# Designing a nanobody against a Spirochaetota nucleotidyltransferase domain-containing protein

The target is a nucleotidyltransferase domain-containing protein from Spirochaetota.

Target sequence: MKGSSMSLEAERLKRRFKKDRERAEERRARAQGYARTLAQEMGKADPTLRTVIGFGSTFETWRPYRMDSDIDLAIEGGDWGALWSLIPTGEFTVSLIELDIQPEAFAKQVRIHGIVLYEKK

Starting nanobody, numbered sequentially along the chain and not by an antibody scheme: EVQLVESGGGTVQPGGSLRLSCEVSGTLNYRHVVGWDRQAPGKQRELVATISYGGRTYYADSVKGRFAISRDKDKNTVYLEMNNLKPEDTAVYYCDVRRGRGAPFGLLDSWGQGTQVTVSS

Modelled complex:
């Protein structure tokens, strides 16, 4: 009886999904570290920068994470153009969002769900 | 889906002015940055100017003070005003939409076919 061919295929799929989840979580962890370093560099470069908040799937871990996911950074204060120019070529694309000029409903969600990566003392 | 249509290119004398237009079809969100790149024959494509969803701007050093990027949200159109044009500004100018900066393949969501700007006497 060849009764387990479906069971073998199910096991192969289960192992592939586990490996895919592991790769995605490893990438998320690298993205978080990259973002923390970049946020600190932004703070050093621009004395008018008050806050950098990481949000989106990189930091909101209940969200699905994809191998092409961006890093989402919101800033309060700072010179967007100057900070934009600091983003290096590398593994990740960084979206740089000016929180001060967004609709309040959006800004509230970022502040509630995001993680502060840099705050001027 | 986002589509981009450039217009406004042409031939002008040194010191002249041109206004490029980029009509954006589709919906942009807080991650999106609209920009202009250019490519002269035999040279690498270079970023000229960008405008964030919130209206903040970035300019390459080679055009700062001479070019101005702006957006009309009602017409969903981005403009590049080019003043005091020089022969080295001769290039095909591309409008693009991207979701940040960084990754080697970029996250250009869309780009146009380009419009030729020629600065010659």
């Amino acid at each position: 009886m060849k009764g387990s061919s479906m069971s073998l295929e199910a096991e192969r799929l289960k192992r592939r999904f586990k490996k895919d989840r592991e790769r995605a979580e490893e990438r998320r962890a690298r993205a978080q570290g990259y973002a923390r370093t970049l946020a600190q560099e932004m703070g050093k470069a621009d004395p008018t920068l008050r806050t950098v908040i990481g949000f989106g799937s990189t930091f909101e871990t209940w969200r699905p994470y994809r191998m092409d996911s961006d890093i989402d950074l919101a800033i309060e204060g700072g010179d967007w153009g100057a900070l934009w120019s600091l983003i290096p070529t590398g593994e990740f694309t960084v979206s740089l969002i000016e929180l001060d000029i967004q609709p309040e409903a959006f800004a509230k969600q970022v502040r509630i769900h995001g993680i502060v990566l840099y705050e001027k003392k | 889906e986002v589509q981009l249509v450039e217009s406004g290119g042409g031939t002008v004398q040194p010191g002249g002015s041109l206004r490029l237009s980029c009509e954006v079809s589709g919906t942009l969100n807080y991650r999106h940055v609209v920009g202009w790149d250019r490519q002269a024959p035999g040279k690498q494509r270079e970023l000229v100017a960008t405008i964030s969803y919130g209206g903040r701007t970035y300019y390459a050093d080679s055009v700062k003070g001479r070019f101005a990027i702006s957006r009309d949200k009602d017409k969903n159109t981005v403009y590049l005003e080019m003043n005091n044009l020089k022969p080295e500004d001769t290039a095909v100018y591309y409008c693009d939409v991207r979701r940040g900066r960084g990754a080697p393949f970029g996250l250009l969501d869309s780009w146009g076919q380009g419009t030729q700007v020629t600065v010659s006497s």

Every structure and binding outcome here is a computational prediction, and none comes from an experiment.

## CDR1 and CDR2 at the target surface

With the starting nanobody as the reference, what does R31Y in CDR1 do?

Result: Predicted binding is greatly reduced. The binder's R31 forms a salt bridge with target D72 and lies against target I97, whereas the tyrosine variant cannot be placed reliably on the target. Tyrosine offers a ring for packing but no positive charge, so losing the pairing with aspartate is a likely cause.

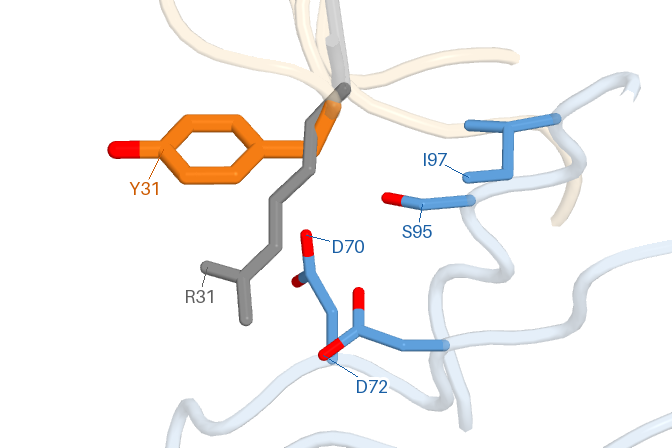
R31Y near target D70, D72, S95 and I97, with the old side chain in gray, the new one in orange and target residues in blue. The close-ups each come from a single predicted structure, whose polar contacts are dashed; the description keeps to bonds found in a majority of the models.

How does the CDR2 replacement S52K compare with the reference?

Result: It is expected to reduce affinity sharply. The binder's small S52 sits against target W80 and hydrogen bonds to target E98. Lysine could in principle pair with that glutamate, but no dependable binding arrangement emerges. Its long, charged side chain may be hard to accommodate where serine fits.

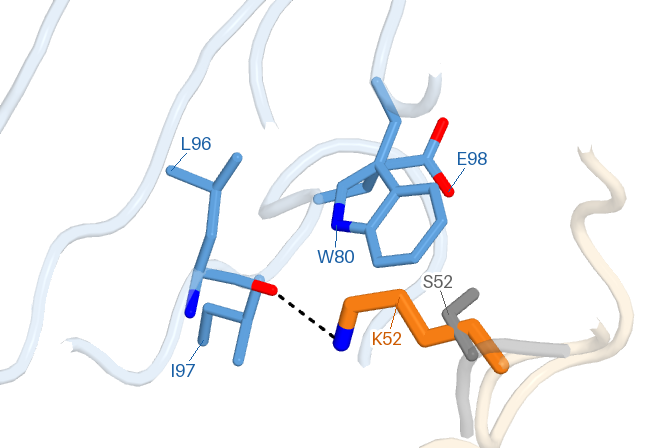
S52K beside target W80, L96, I97 and E98.

What happens when Y30N puts an amide in place of a CDR1 ring?

Result: The replacement is predicted to be very harmful. In the reference, the binder's Y30 rests against target Q102, P103 and F106. The variant has no trustworthy position on the target, plausibly because asparagine is too small and polar to cover the proline and phenylalanine as tyrosine does.

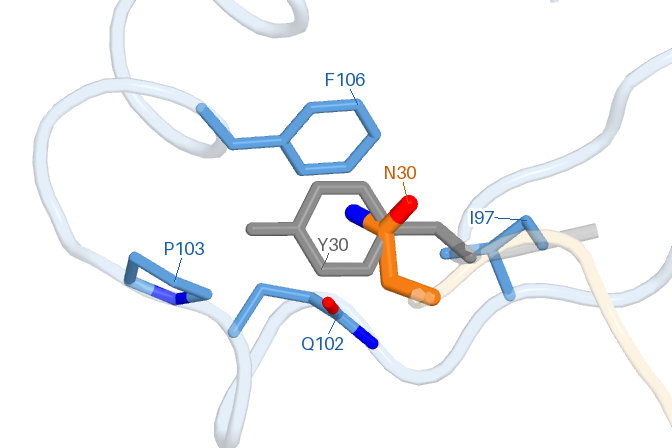
Y30N laid onto the earlier design's pose, with target I97, Q102, P103 and F106.

## CDR3 and the target strand

What follows from reversing a CDR3 charge with R99D?

Result: Predicted binding falls steeply. The binder's R99 lies near the like-charged target R66 and makes a backbone hydrogen bond to target S95. Aspartate might seem a way to relieve the repulsion, yet the variant's placement becomes uncertain. Target D70 is also nearby, so the reversal may exchange one repulsion for another.

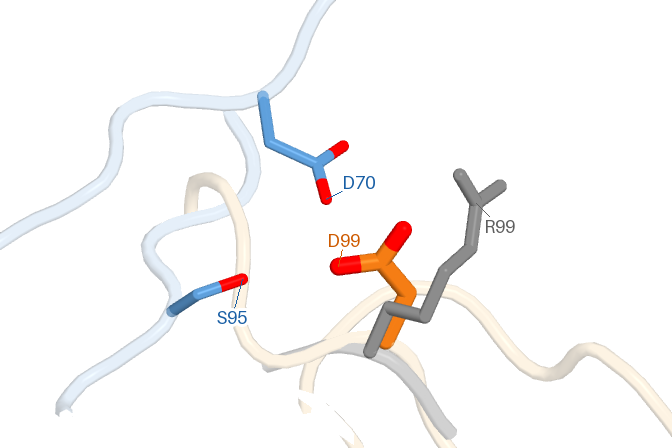
R99D laid onto the earlier design's pose, with target D70 and S95.

One residue along, what is the effect of G100R?

Result: A large loss of affinity is expected. The binder's G100 only brushes target W84, T93, V94 and S95, and with arginine there no reliable complex is predicted. Light contact need not mean spare room: glycine may let the loop approach closely or adopt a backbone shape that other residues resist.

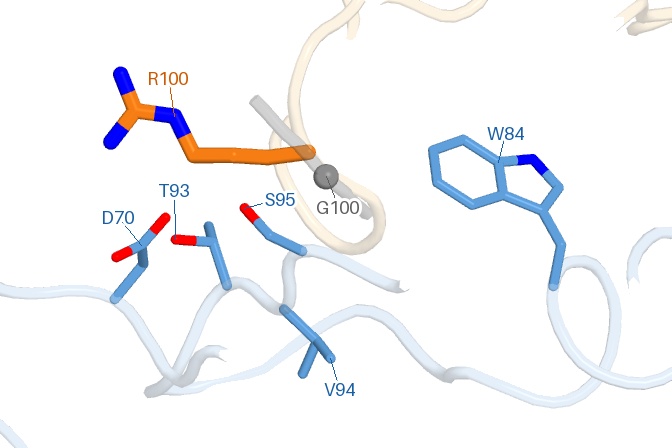
G100R among target D70, W84, T93, V94 and S95.

How does the nanobody respond to F105S, further along CDR3?

Result: Predicted binding is improved, and this variant becomes the reference. The binder's F105 has no consistent contact with the target, while S105 lightly touches target T93. Its neighbour G106 also gains a backbone hydrogen bond to T93. The benefit may be indirect, with removal of a bulky ring letting the loop settle against the target strand.

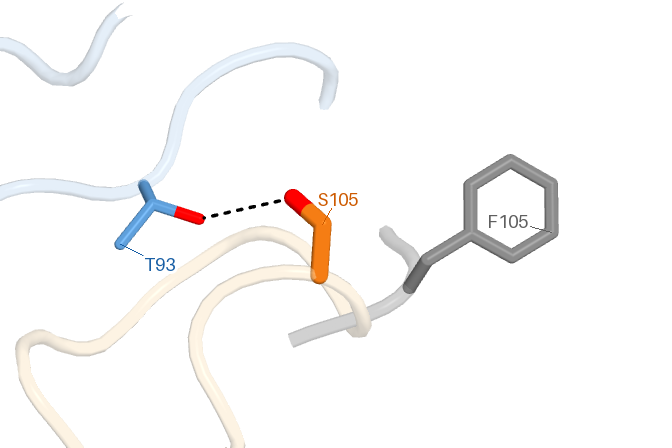
F105S near target T93, with the old binder laid onto the new pose.

## Contacts at target D72, G90 and the tryptophans

With S105 in place, what does R31W do in CDR1?

Result: It is predicted to be strongly harmful. The reference has a salt bridge from binder R31 to target D72, and the tryptophan variant finds no convincing placement. As with tyrosine, a large aromatic surface appears to be no substitute for a positive charge facing this acidic patch.

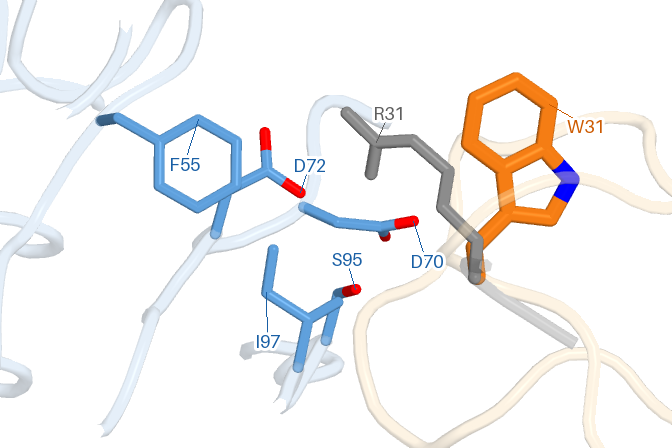
R31W with target F55, D70, D72, S95 and I97.

What comes of introducing proline into CDR3 with G102P?

Result: Predicted binding is much reduced. The binder's G102 makes a backbone-to-backbone hydrogen bond with target G90, while P102 holds no stable contact. Binder A103 also loses its backbone bond to target F92 and its packing against F92 and T93, although binder R101 gains contact with target S85. Proline lacks a backbone NH and restricts the chain's shape, which probably disrupts the pairing of the backbones.

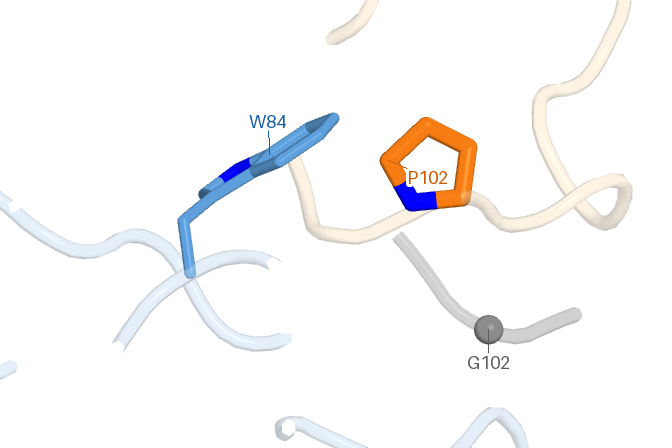
G102P with target W84, the old binder laid onto the new pose.

What difference does one more carbon make in the CDR1 replacement V33I?

Result: This is expected to reduce affinity, so valine stays. Either side chain lies against target W80 and W84. In the variant, binder L47, T50 and R98 also reach W84, but binder G106 loses its backbone hydrogen bond to target T93. The extra bulk may shift how the nanobody sits, and added contacts do not necessarily make a better design.

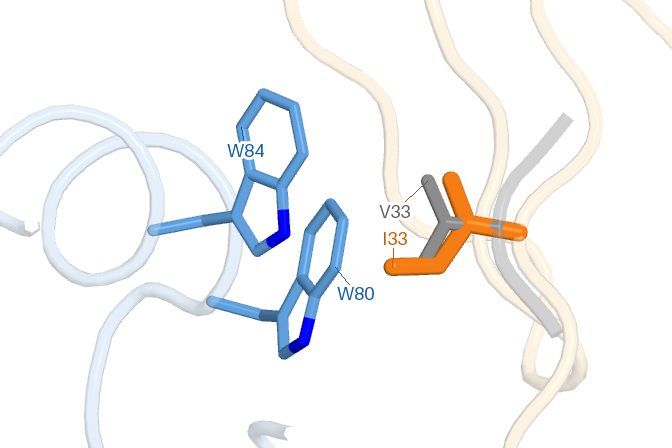
V33I against target W80 and W84.

## CDR2 around target E98 and I101

How does Y53K in CDR2 fare?

Result: It is expected to enhance affinity, and the reference now carries both F105S and Y53K. The binder's Y53 has no persistent target contact, whereas K53 lies against target I101, presumably through the hydrocarbon part of its side chain.

Elsewhere, binder R98 meets target W84, binder L107 meets target T93, and binder R101 hydrogen bonds to the backbone of target S85. In exchange, binder R56 gives up its packing and salt bridge with target E98, and binder Y58 leaves target G81. The gain may reflect this wider adjustment as much as the lysine's own contact.

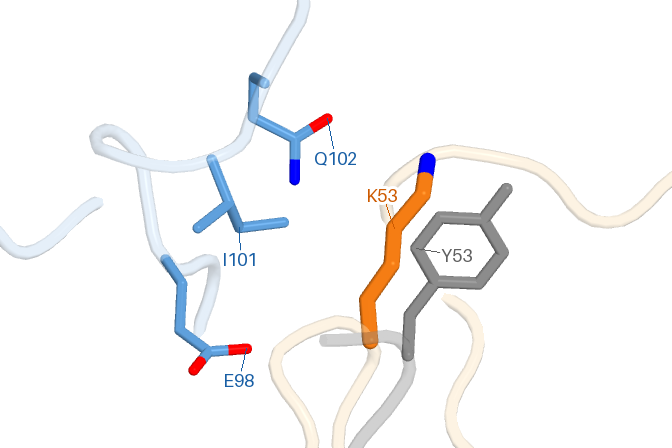
Y53K near target E98, I101 and Q102.

Next door, what does the replacement S52N bring?

Result: Predicted binding is essentially unchanged, and the reference keeps serine. Like S52, the binder's N52 touches target W80 and hydrogen bonds to target E98. Binder R56 regains its salt bridge to E98, while binder K53 loses contact with target I101 and binder G54 loses its backbone bond to E98. Another compact, neutral hydrogen bond donor seems acceptable here.

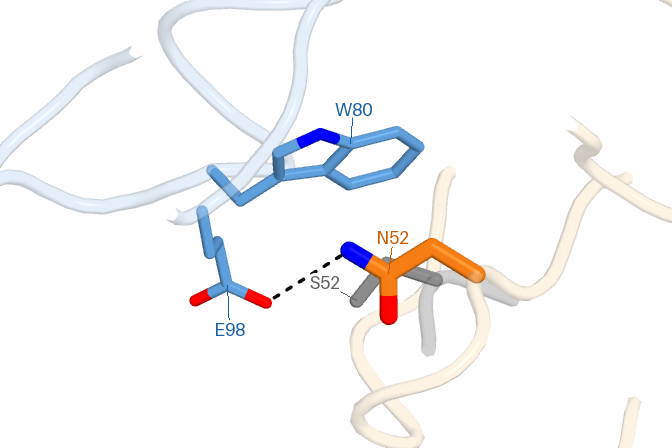
S52N beside target W80 and E98.

And what if the replacement is S52D?

Result: Predicted binding drops severely. The contacts of binder S52 with target W80 and E98 give way to a complex with no well-defined arrangement. Aspartate is about the size of asparagine, which points to chemistry as the cause: its carboxylate cannot donate a hydrogen bond to E98 and would repel it.

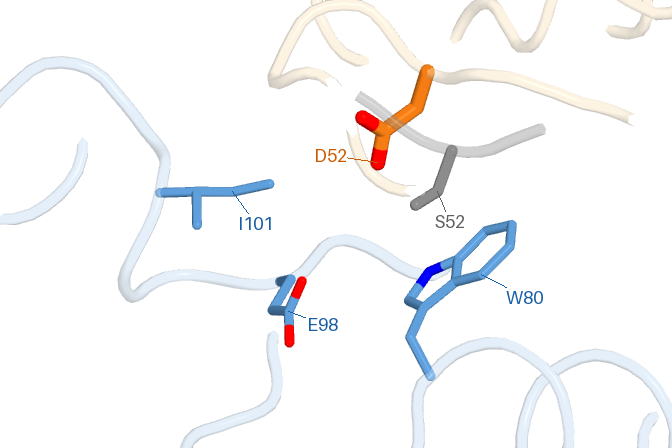
S52D with target W80, E98 and I101.

## The acidic and nonpolar patches facing CDR1 and CDR2

What is the effect of a short polar side chain in CDR1, with R31S?

Result: The replacement is predicted to be harmful. In the current reference, binder R31 forms salt bridges with target D70 and D72 and rests against target S95. Serine only grazes target S95 and I97, and a new contact between binder P104 and target T89 does not compensate. The missing positive charge is again the likely reason.

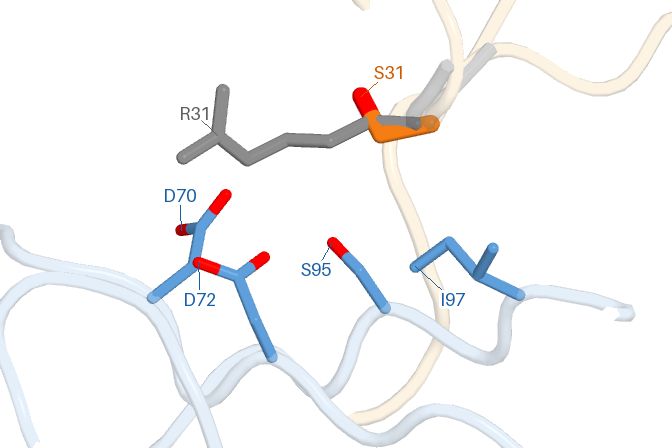
R31S near target D70, D72, S95 and I97.

How does S52K behave now that the reference contains K53 and S105?

Result: Predicted binding is again greatly reduced. This time the variant can be placed, with binder K52 against target W80 and a salt bridge to target E98 in place of serine's hydrogen bond. Binder R56 also pairs with E98, binder A103 meets target F92, and the backbone of binder G106 bonds to target T93.

However, binder K53 leaves target I101, binder G54 loses its backbone bond to E98, and binder R98 leaves target W84. These exchanges do not clearly explain so large a decline, though lysine may crowd its neighbours out of position.

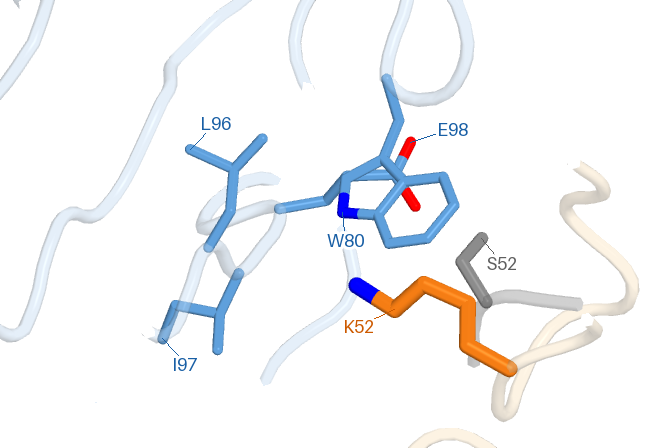
S52K with target W80, L96, I97 and E98.

What happens when K53R exchanges one positive side chain for another?

Result: It is predicted to be harmless but brings no clear gain, so lysine stays. Where binder K53 lies against target I101, R53 makes only glancing contact with target E98 and I101. Close packing against I101 therefore seems dispensable, and the length or charge that these residues share may matter more.

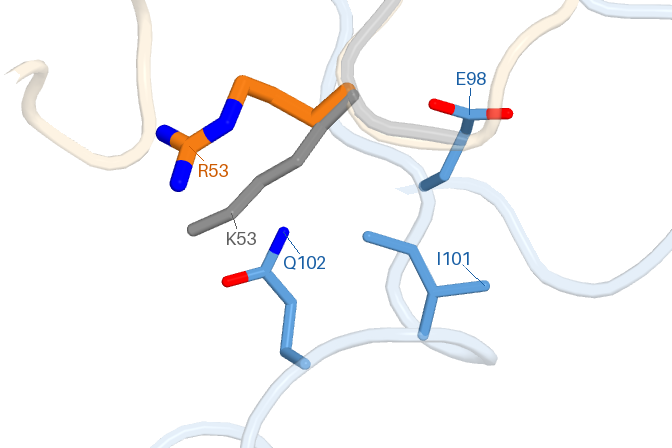
K53R near target E98, I101 and Q102.

How does a branched nonpolar residue serve in CDR1, with R31V?

Result: Affinity is expected to fall sharply. Binder R31 pairs with target D70 and D72 and touches target S95, while the valine variant cannot be positioned with confidence. Valine offers nothing to the carboxylates, consistent with the idea that tyrosine, tryptophan and serine also suffer from lacking arginine's charge.

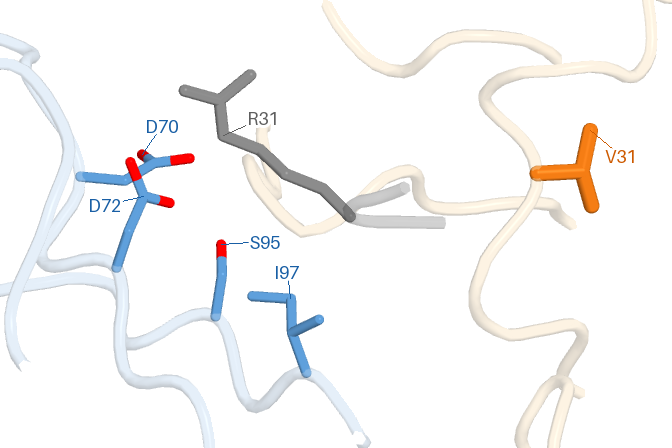
R31V laid onto the earlier design's pose, with target D70, D72, S95 and I97.

What does the neighbouring replacement Y30D do?

Result: Predicted binding is greatly reduced. The binder's Y30 now nestles against target F55, I97 and F106, and no reliable arrangement is found with aspartate. Like asparagine, it removes the ring that probably makes this contact worthwhile, and it would also bring a charge to a nonpolar surface.

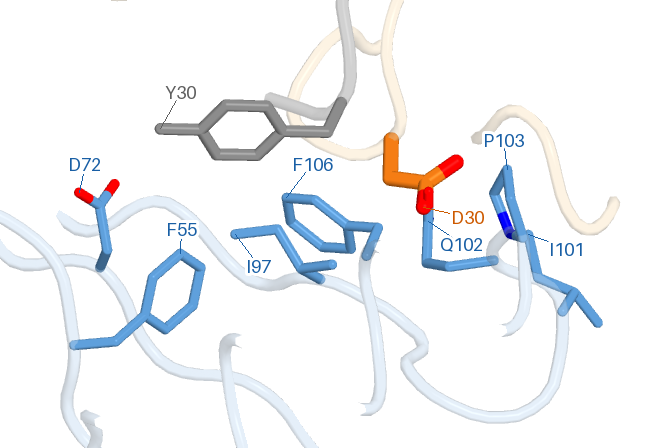
Y30D laid onto the earlier design's pose, with target F55, D72, I97, I101, Q102, P103 and F106.

## The interface as a whole

The best design carries F105S and Y53K. Its predicted binding is greatly improved over the starting nanobody, and its interface is modelled with moderate confidence.

Final sequence: EVQLVESGGGTVQPGGSLRLSCEVSGTLNYRHVVGWDRQAPGKQRELVATISKGGRTYYADSVKGRFAISRDKDKNTVYLEMNNLKPEDTAVYYCDVRRGRGAPSGLLDSWGQGTQVTVSS

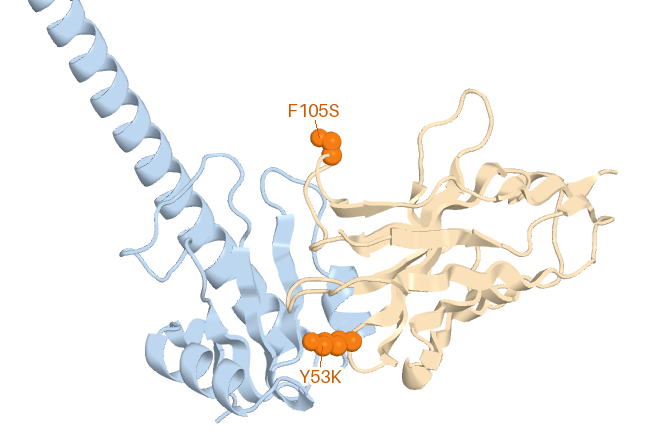
The final complex, with the target in pale blue, the binder in pale orange and the side chains changed by Y53K and F105S as orange spheres.

In CDR1, the predictions favor an aromatic residue at binder position 30 against target F55, I97 and F106, and arginine at 31 to pair with target D70 and D72. At 33, valine suits target W80 and W84 better than the larger isoleucine.

In CDR2, they favor a compact, neutral hydrogen bond donor at binder position 52, either serine or asparagine, facing target E98. Position 53 does better with lysine or arginine than with tyrosine. Binder R56 pairs with target D79, and binder Y58 lies against target W84 and S85, although no variant tests either.

In CDR3, they favor a loop whose backbone can pair with the target's, with binder R101, G102 and A103 bonding to target V94, G90 and F92, respectively. The preferred loop keeps R99, which forms a salt bridge with target D70 in the final design, along with glycines at 100 and 102 and a small serine at 105.

The predictions argue against removing the binder's ring at 30 or its charge at 31, placing either charge at 52, reversing the charge at 99, and introducing bulk at 100 or proline at 102.